# Working through nanobody substitutions against a bacterial response regulator

The starting design is a 114-residue nanobody (VHH) modelled against a bacterial response regulator, whose sequence here may represent just one domain.

Target sequence: MAESPHVLIVDDSARMVALLKRWLERADFRVTGVTTIQEAFAFLDNHVTDWVITDVMLPTGDGMDILERARVQQPGAKVVVMTAFGSQATRQRALSLGAYAFLSKPFSSQALLAILTRSADAADSS

Starting nanobody: QVQLVESGGGLVQVGGSLRLSCVVSGSVSNIIYMGWYRQAPGKRREMVADILGEDDTNYAGSVKGRFTISRDNAKKTSYLQMNNVKPEDTGVYYCRLATGRTYWGQGTQVTVSS

Predicted starting complex, target first:
């Protein structure tokens, strides 16, 4: 029996991390939440994840670096970038670096869960 | 243990209608996503319709306007209403439930005859 997929959440707001963790655990995901870029790097270097959800703007660094690290260390993981800054340039940069999806804050639990449940590999699994 | 049981498949004339049902049994705490997929002979399995939550529906372009997905949360059931069916709708139809994990039904055959 396959394990539930794992999600790494990276956001400097502990409140945001707790909210997203609550939403995803209710939906039967395994979740690890961290609030710094250093914790995110340590996780990606030492643990496997199926999903990464990261803020772009972190006091301790740039969330785009988390995207790049995940693409190298865990190329099978899908990375979702979120930000209050929904500029076209930021979105295009995230996608060009290989982000799976981009979410502008604020977003609903349904918007996030749609990304995680409607993924393309569900259609190809058998 | 979670099981999905599809029903309602069978033979249908071109232009006709058919309603598929998918009943979820077993212990599942929060059904976020329910979907219908199909696999025609010689083709890969494709999404037909899905519903996220109560009313966030999505349809493949080839069925939009002809098929309607719905769900009944009290009965843990998803429905696919197939209207104005075409020969290309022939295939095995699978129910999918997604929580964190994905569950598939065994499939039900739909055959559209002229």
């Amino acid at each position: 029996m396959a394990e539930s997929p794992h999600v790494l959440i990276v956001d400097d707001s502990a409140r945001m991390v707790a909210l997203l963790k609550r939403w995803l655990e209710r939906a039967d995901f395994r979740v690890t939440g961290v609030t710094t870029i250093q914790e995110a790097f340590a996780f990606l270097d030492n643990h496997v994840t199926d999903w990464v959800i990261t803020d772009v703007m972190l006091p301790t660094g740039d969330g785009m670096d988390i995207l790049e690290r995940a693409r190298v260390q865990q190329p099978g993981a899908k990375v979702v970038v979120m930000t209050a800054f929904g500029s076209q340039a930021t979105r295009q940069r995230a996608l060009s670096l290989g982000a799976y999806a981009f979410l502008s804050k604020p977003f609903s639990s349904q918007a996030l869960l749609a990304i995680l449940t409607r993924s393309a590999d569900a259609a190809d699994s058998s | 243990q979670v099981q999905l049981v599809e029903s309602g498949g069978g033979l249908v004339q071109v232009g006709g209608s058919l309603r598929l049902s998918c009943v979820v049994s077993g212990s599942v705490s929060n059904i976020i996503y329910m979907g219908w997929y199909r696999q025609a002979p010689g083709k890969r399995r494709e999404m037909v319709a899905d519903i996220l939550g109560e009313d966030d529906t999505n349809y493949a372009g080839s069925v939009k306007g002809r098929f309607t997905i719905s769900r009944d949360n009290a009965k843990k059931t998803s429905y696919l209403q197939m209207n104005n069916v075409k020969p290309e709708d022939t295939g095995v139809y699978y129910c999918r439930l997604a929580t964190g994990r994905t569950y598939w039904g065994q499939g039900t055959q739909v055959t559209v005859s002229s």

Residues are numbered sequentially along each chain, not by an antibody numbering scheme. All structures are computed, and every verdict on whether binding rises, falls or holds steady is a prediction, not a measurement.

The nanobody straddles two parts of the target. One is a helix carrying Gln110, Leu113, Ala114 and Thr117, followed by Arg118 and the C-terminal stretch. The other takes in Arg26 and Ala27 on another helix, the loop residue Asp28 and the N-terminus.

In CDR1, Asn30 hydrogen-bonds to the backbone of target Arg26, Ile32 rests against Ala27 and Leu113, and Tyr33 lies across Thr117 and Arg118. In CDR2, Leu52 covers the first of those helices, while Asp50 and Asp56 form salt bridges with Arg118. CDR3 runs from Arg96, near target Thr117, to Arg101, near Ser4 and Asp28. Framework residues Tyr37 and Trp104 meet the target's tail.

Each variant is compared with the parent sequence, meaning the best design at that point. All substitutions are in the nanobody.

## 1. I51E, T57N and A98T

With I51E, T57N and A98T, the variant scores far below the parent and is dropped. In the parent, Ile51 and Thr57 only graze target Arg118, while Ala98 sits against Thr117. Threonine may be too bulky there, or Glu51 may disturb CDR2 by putting a charge in place of a hydrophobic side chain. The variant has no reliable binding pose, so neither idea can be checked.

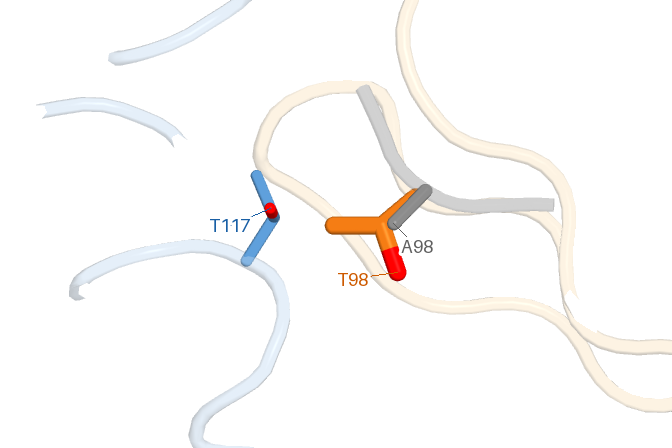
A98T beside target Thr117, with the old side chain in gray, the new one in orange and target residues in blue. In every panel, a dashed line is a polar contact in that particular model; the description keeps to bonds found in a majority of the models.

## 2. R96Y and T99S

Combining R96Y with T99S makes the modelled interface deteriorate, so the parent stays. Arg96 normally hydrogen-bonds to the backbone of target Thr117 and touches Ala122, and Thr99 hydrogen-bonds to Asp28. Serine keeps a hydroxyl, whereas tyrosine lacks arginine's flexible reach and charge. That makes R96Y the likelier cause, although the new pose is too uncertain to confirm it.

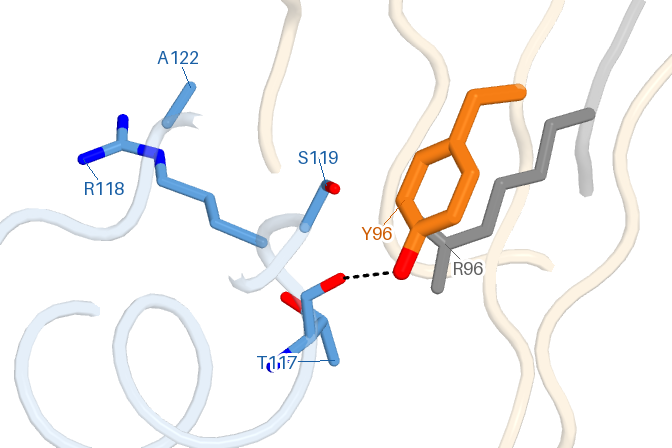
R96Y with target Thr117, Arg118, Ser119 and Ala122.

## 3. S29Y, N58E and G100W

S29Y, N58E and G100W together score far below the parent, which is retained. Ser29 makes no lasting contact, and Asn58 just brushes target Arg118. Gly100, however, comes close enough to target Ala27 for a hydrogen bond between the backbones. An indole ring could obstruct that approach, though this variant cannot be placed dependably and its substitutions cannot be separated.

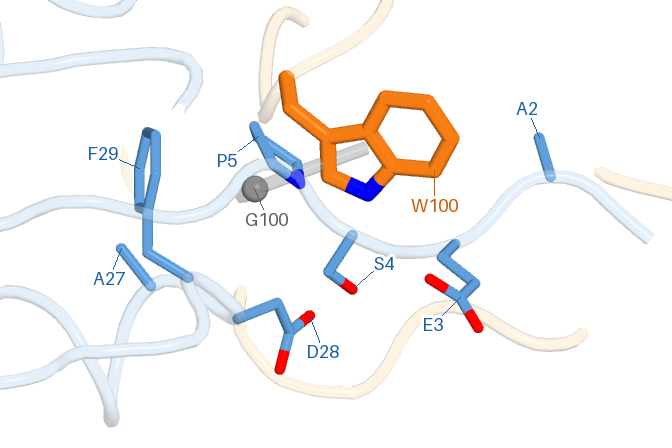
G100W near target Ala27, Asp28, Phe29 and the N-terminal residues.

## 4. L52F and R101K

The modelled interface deteriorates sharply with L52F and R101K, and neither is kept. The parent's Leu52 fits against target Gln110, Leu113 and Ala114, with a backbone hydrogen bond to Gln110. Arg101 hydrogen-bonds to Ser4 and forms a salt bridge with Asp28. No clear pose emerges for the variant. Phenylalanine may crowd the helix, and lysine, though still positive, may not bridge both partners as a guanidinium group can.

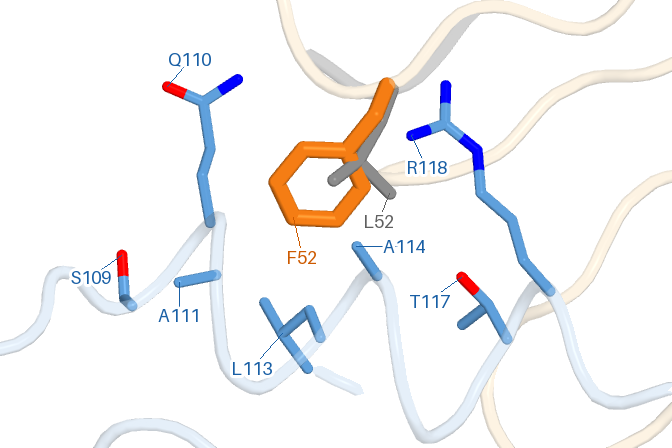
L52F overlaid on the parent's pose, near target Gln110, Leu113, Ala114 and Thr117.

## 5. D50E, D56G and G100R

This variant carries D50E, D56G and G100R and scores far below the parent, so it is set aside. Asp50 and Asp56 both pair with target Arg118, and here one is lengthened while the other loses its charge. Gly100 also acquires a long side chain beside target Ala27. Any of these could explain why the model finds no convincing arrangement.

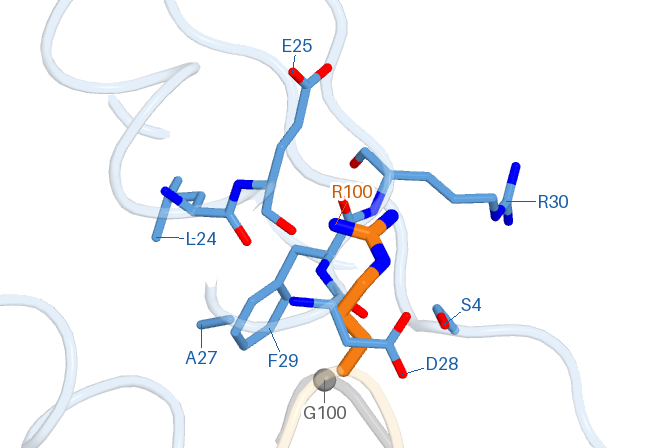
G100R overlaid on the parent's pose, near target Glu25, Ala27, Asp28 and Phe29.

## 6. N30Y, I51Q and R96Y

N30Y, I51Q and R96Y bring a large deterioration in the modelled interface, leaving the parent unchanged. Asn30 and Arg96 hydrogen-bond to the target backbone, at Arg26 and Thr117 respectively, while Ile51 is peripheral. Such bonds depend on reach and angle, which a rigid tyrosine may not reproduce. With the variant's placement unresolved, this remains an inference.

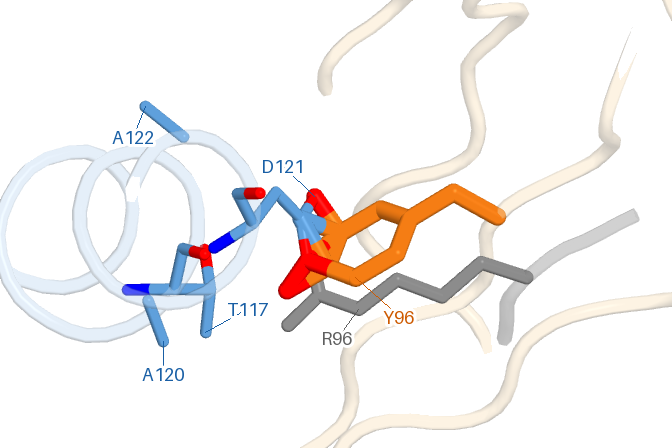
R96Y with target Thr117, Ala120, Asp121 and Ala122.

## 7. L52N, D56W and G100M

Introducing L52N, D56W and G100M puts the variant far below the parent, and it goes no further. Asn52 brings a polar group to leucine's site on the target helix, Trp56 cannot form the salt bridge with target Arg118, and Met100 adds bulk near target Ala27. Each is a plausible liability, but there is no trustworthy pose to distinguish them.

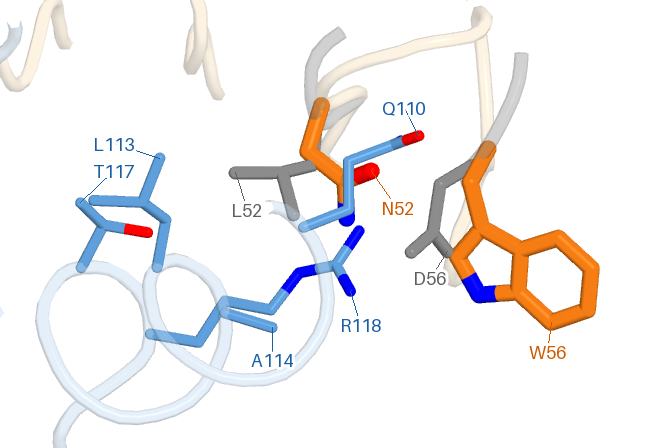
D56W and L52N overlaid on the parent's pose, with target Gln110, Leu113, Ala114, Thr117 and Arg118.

## 8. G100S and R101S

The pair G100S and R101S scores far below the parent and is discarded. Serine is a modest addition beside the backbone bond from Gly100 to target Ala27. At 101, though, it has neither the charge to pair with target Asp28 nor arginine's reach toward Ser4. Losing those contacts may be why the pose becomes uncertain.

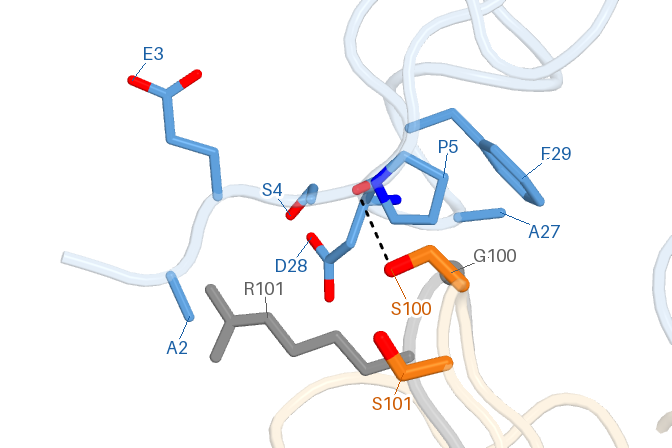
G100S and R101S near target Ser4, Pro5, Ala27 and Asp28.

## 9. R96Q

R96Q alone makes the modelled interface deteriorate severely, so Arg96 stays. This isolates the residue that bonds to the backbone of target Thr117 and touches Ala122. Glutamine can donate hydrogen bonds, but it is shorter and neutral, and the model no longer settles on a pose. Arginine's length or charge therefore seems important, consistent with the R96Y variants.

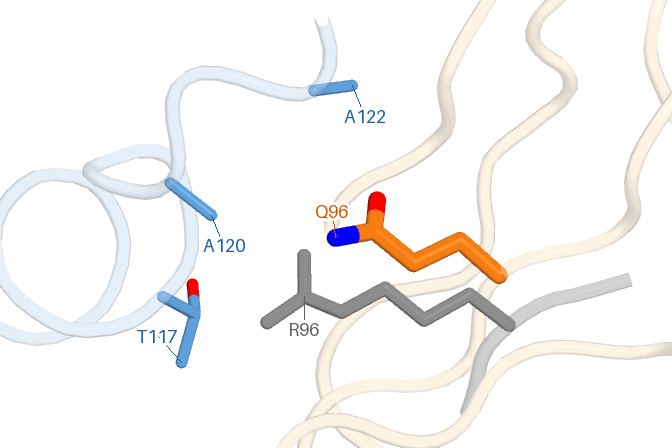
R96Q with target Thr117, Ala120 and Ala122.

## 10. V28I, I32V and L52I

With V28I, I32V and L52I, the modelled interface improves, and this variant becomes the parent sequence. Nanobody position 28 has no steady target contact before or after. Position 32 shifts from target Ala27 and Leu113 to Leu113 and Thr117. Ile52 keeps Gln110 and Ala114 and reaches Arg118, giving up Leu113 and the backbone bond to Gln110.

These conservative changes preserve hydrophobic character while altering shape. They may fit the helix surface more closely, but no single one can take the credit.

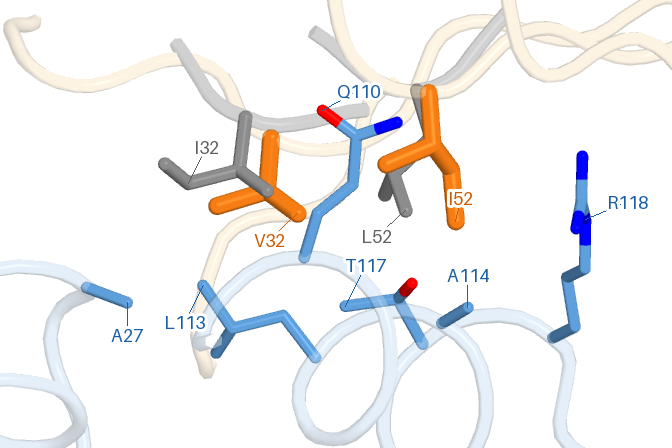
L52I and I32V with target Ala27, Gln110, Leu113, Ala114, Thr117 and Arg118.

## 11. G100E

The single substitution G100E scores far below the new parent and is not adopted. Gly100 bonds to the backbone of target Ala27, right next to the acidic Asp28. Glutamate could bring crowding, charge repulsion or a loss of the backbone flexibility that glycine allows. The pose is too doubtful to say which, but changing this position is clearly enough to upset the prediction.

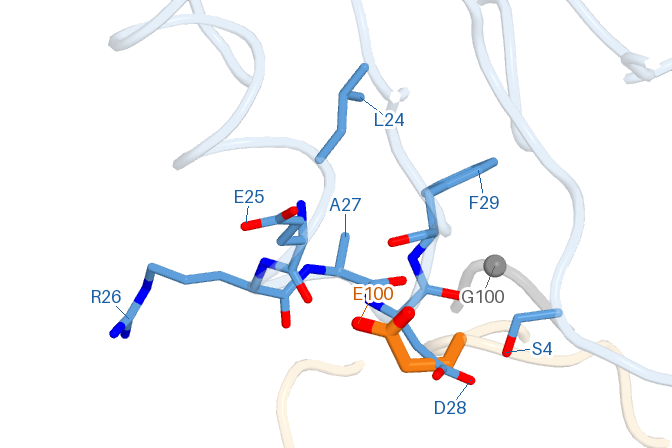
G100E overlaid on the parent's pose, near target Glu25, Arg26, Ala27 and Asp28.

## 12. N30D, V32S and R101S

Under N30D, V32S and R101S, the modelled interface deteriorates greatly, and the parent stands. Aspartate lacks the amide donor that Asn30 probably uses to bond to the backbone of target Arg26. Ser32 offers less hydrophobic surface to Leu113 and Thr117, and Ser101 cannot form the salt bridge with Asp28. The losses may compound, though no credible pose is available to show it.

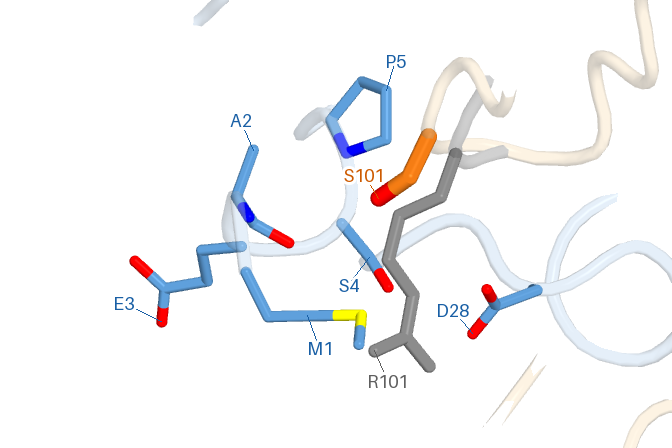
R101S overlaid on the parent's pose, near target Ala2, Glu3, Ser4 and Asp28.

## 13. S29Y and N58K

S29Y with N58K scores above the parent, and both substitutions are carried forward. Tyr29, like the serine before it, makes no persistent target contact. Lys58 lies against target Arg118, which Asn58 only skimmed.

Placing two positive charges together would usually be unfavorable. Lysine's hydrocarbon stem may supply useful contact while the nearby Asp50 and Asp56 offset the repulsion. Tyr29 could also act indirectly, so the contacts do not fully explain the gain.

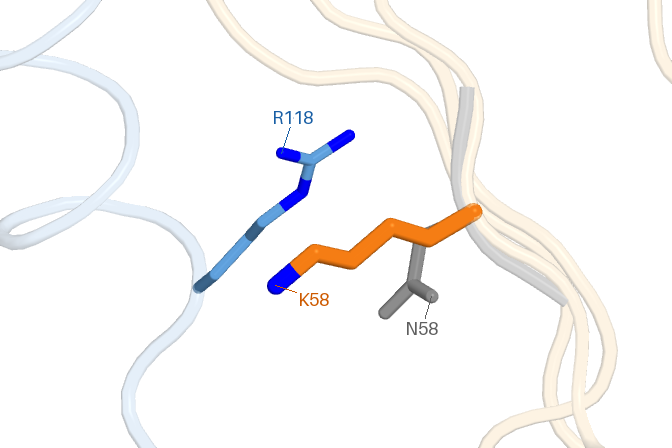
N58K beside target Arg118.

## 14. I52E and G100V

I52E and G100V leave the variant far below the parent, so both are rejected. Ile52 covers target Gln110, Ala114 and Arg118. Glutamate might pair with that arginine, but it sacrifices hydrophobic surface over the helix. Valine puts a branched side chain where Gly100 approaches target Ala27. Either could be responsible for the lack of a well-defined pose.

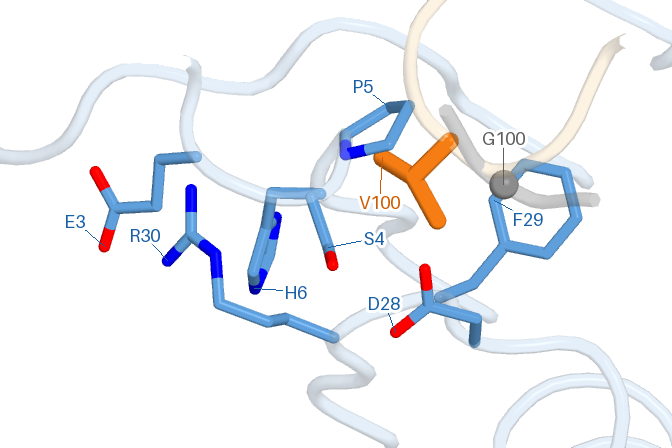
G100V overlaid on the parent's pose, near target Ser4, Pro5, Asp28 and Phe29.

## 15. D56N and G100S

The modelled interface deteriorates with D56N and G100S, and the parent is kept. Asn56 preserves the backbone bond to target Arg118, but an ordinary hydrogen bond replaces the salt bridge. Ser100 keeps the backbone bond to target Ala27, touches Pro5, Asp28 and Phe29, and hydrogen-bonds to the Asp28 backbone.

Nearby, Thr99 loses its bond to Asp28. Arg101 gives up its close fit against Glu3 and Ser4 and gains a bond to the Ala2 backbone. A small side chain can evidently fit at 100, but its new contacts apparently do not make up for the rearranged neighbors, the neutralized Asp56, or both.

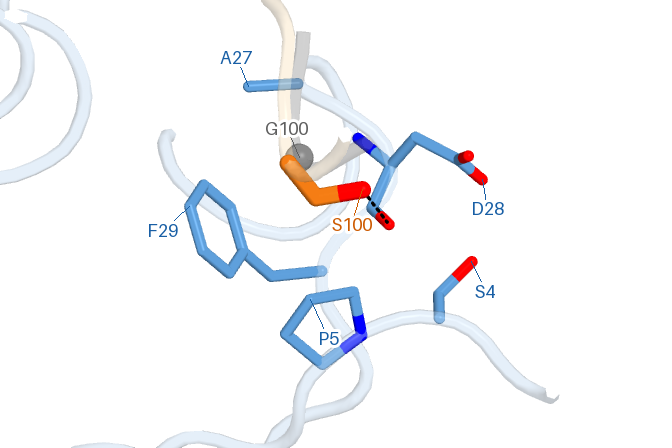
G100S with target Ser4, Pro5, Ala27, Asp28 and Phe29.

## 16. T99M

T99M by itself improves the modelled interface and gives a new parent sequence. The threonine's hydrogen bond to target Asp28 disappears, and methionine instead lies across Ala27 and Asp28. Nanobody Arg101 also gains a backbone hydrogen bond to Asp28. A longer, flexible, nonpolar side chain seems to suit this spot better than a short hydroxyl-bearing one, perhaps by helping seat the neighboring CDR3 backbone.

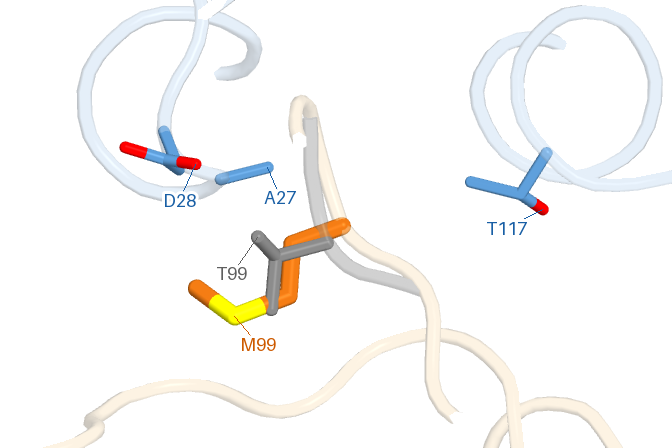
T99M with target Ala27, Asp28 and Thr117.

## 17. R96E and G100S

Pairing R96E with G100S scores far below the parent, which remains in place. Glutamate reverses the charge at 96 and cannot donate arginine's hydrogen bond to the backbone of target Thr117. No reliable pose results. Because Ser100 can keep the backbone bond to target Ala27, as in variant 15, while R96Q alone is very costly, R96E is the stronger suspect.

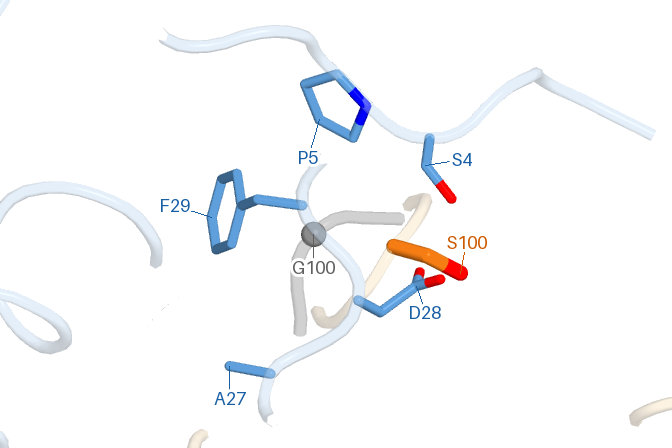
G100S overlaid on the parent's pose, with target Ser4, Pro5, Ala27, Asp28 and Phe29.

## 18. D50E, D56E and G100R

With D50E, D56E and G100R, the modelled interface deteriorates heavily, and the parent is unchanged. Both acidic partners of target Arg118 keep their charge, but longer side chains may misplace the carboxylates. Arg100 could also disrupt the close backbone approach to target Ala27. Since the pose is indeterminate and G100R may account for the whole loss, this says little about glutamate at 50 or 56.

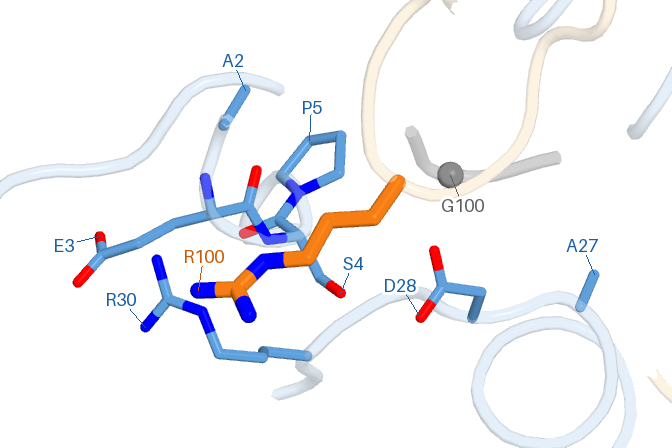
G100R overlaid on the parent's pose, near target Ser4, Pro5, Ala27 and Asp28.

## What this target wants from a binder

The best design overall is variant 16, carrying V28I, S29Y, I32V, L52I, N58K and T99M. It scores far above the starting design, with a moderately confident predicted interface.

Final nanobody: QVQLVESGGGLVQVGGSLRLSCVVSGSIYNIVYMGWYRQAPGKRREMVADIIGEDDTKYAGSVKGRFTISRDNAKKTSYLQMNNVKPEDTGVYYCRLAMGRTYWGQGTQVTVSS

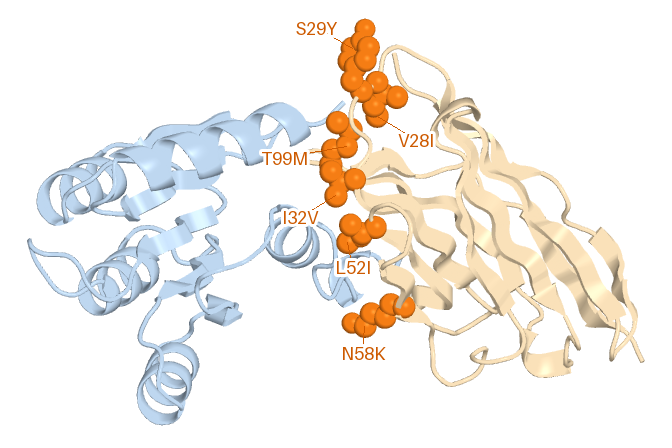
The final complex, with the target in pale blue, the nanobody in pale orange and side chains that differ from the start as orange spheres.

Around target Arg118, the predictions favor the acidic pair Asp50 and Asp56, with Tyr33 alongside and Lys58 accommodated despite its charge. Along the helix from target Gln110 to Thr117, they favor compact hydrophobic residues: Val32, Ile52 and Ala98. The target backbone is met by hydrogen-bond donors, Asn30 at Arg26 and the long, positive Arg96 at Thr117.

Around target Ala27 and Asp28, the preferred CDR3 pattern is nonpolar Met99, Gly100 for a close backbone approach, and Arg101 to pair with Asp28 and reach the target's N-terminus.

The clearest things to avoid are replacing Arg96 and adding a side chain at Gly100, each of which is costly in a single-substitution variant. The predictions also lean against polar residues at 32, polar or aromatic residues at 52, and changes to Asn30, Asp50, Asp56 or Arg101, though that evidence comes only from combined substitutions.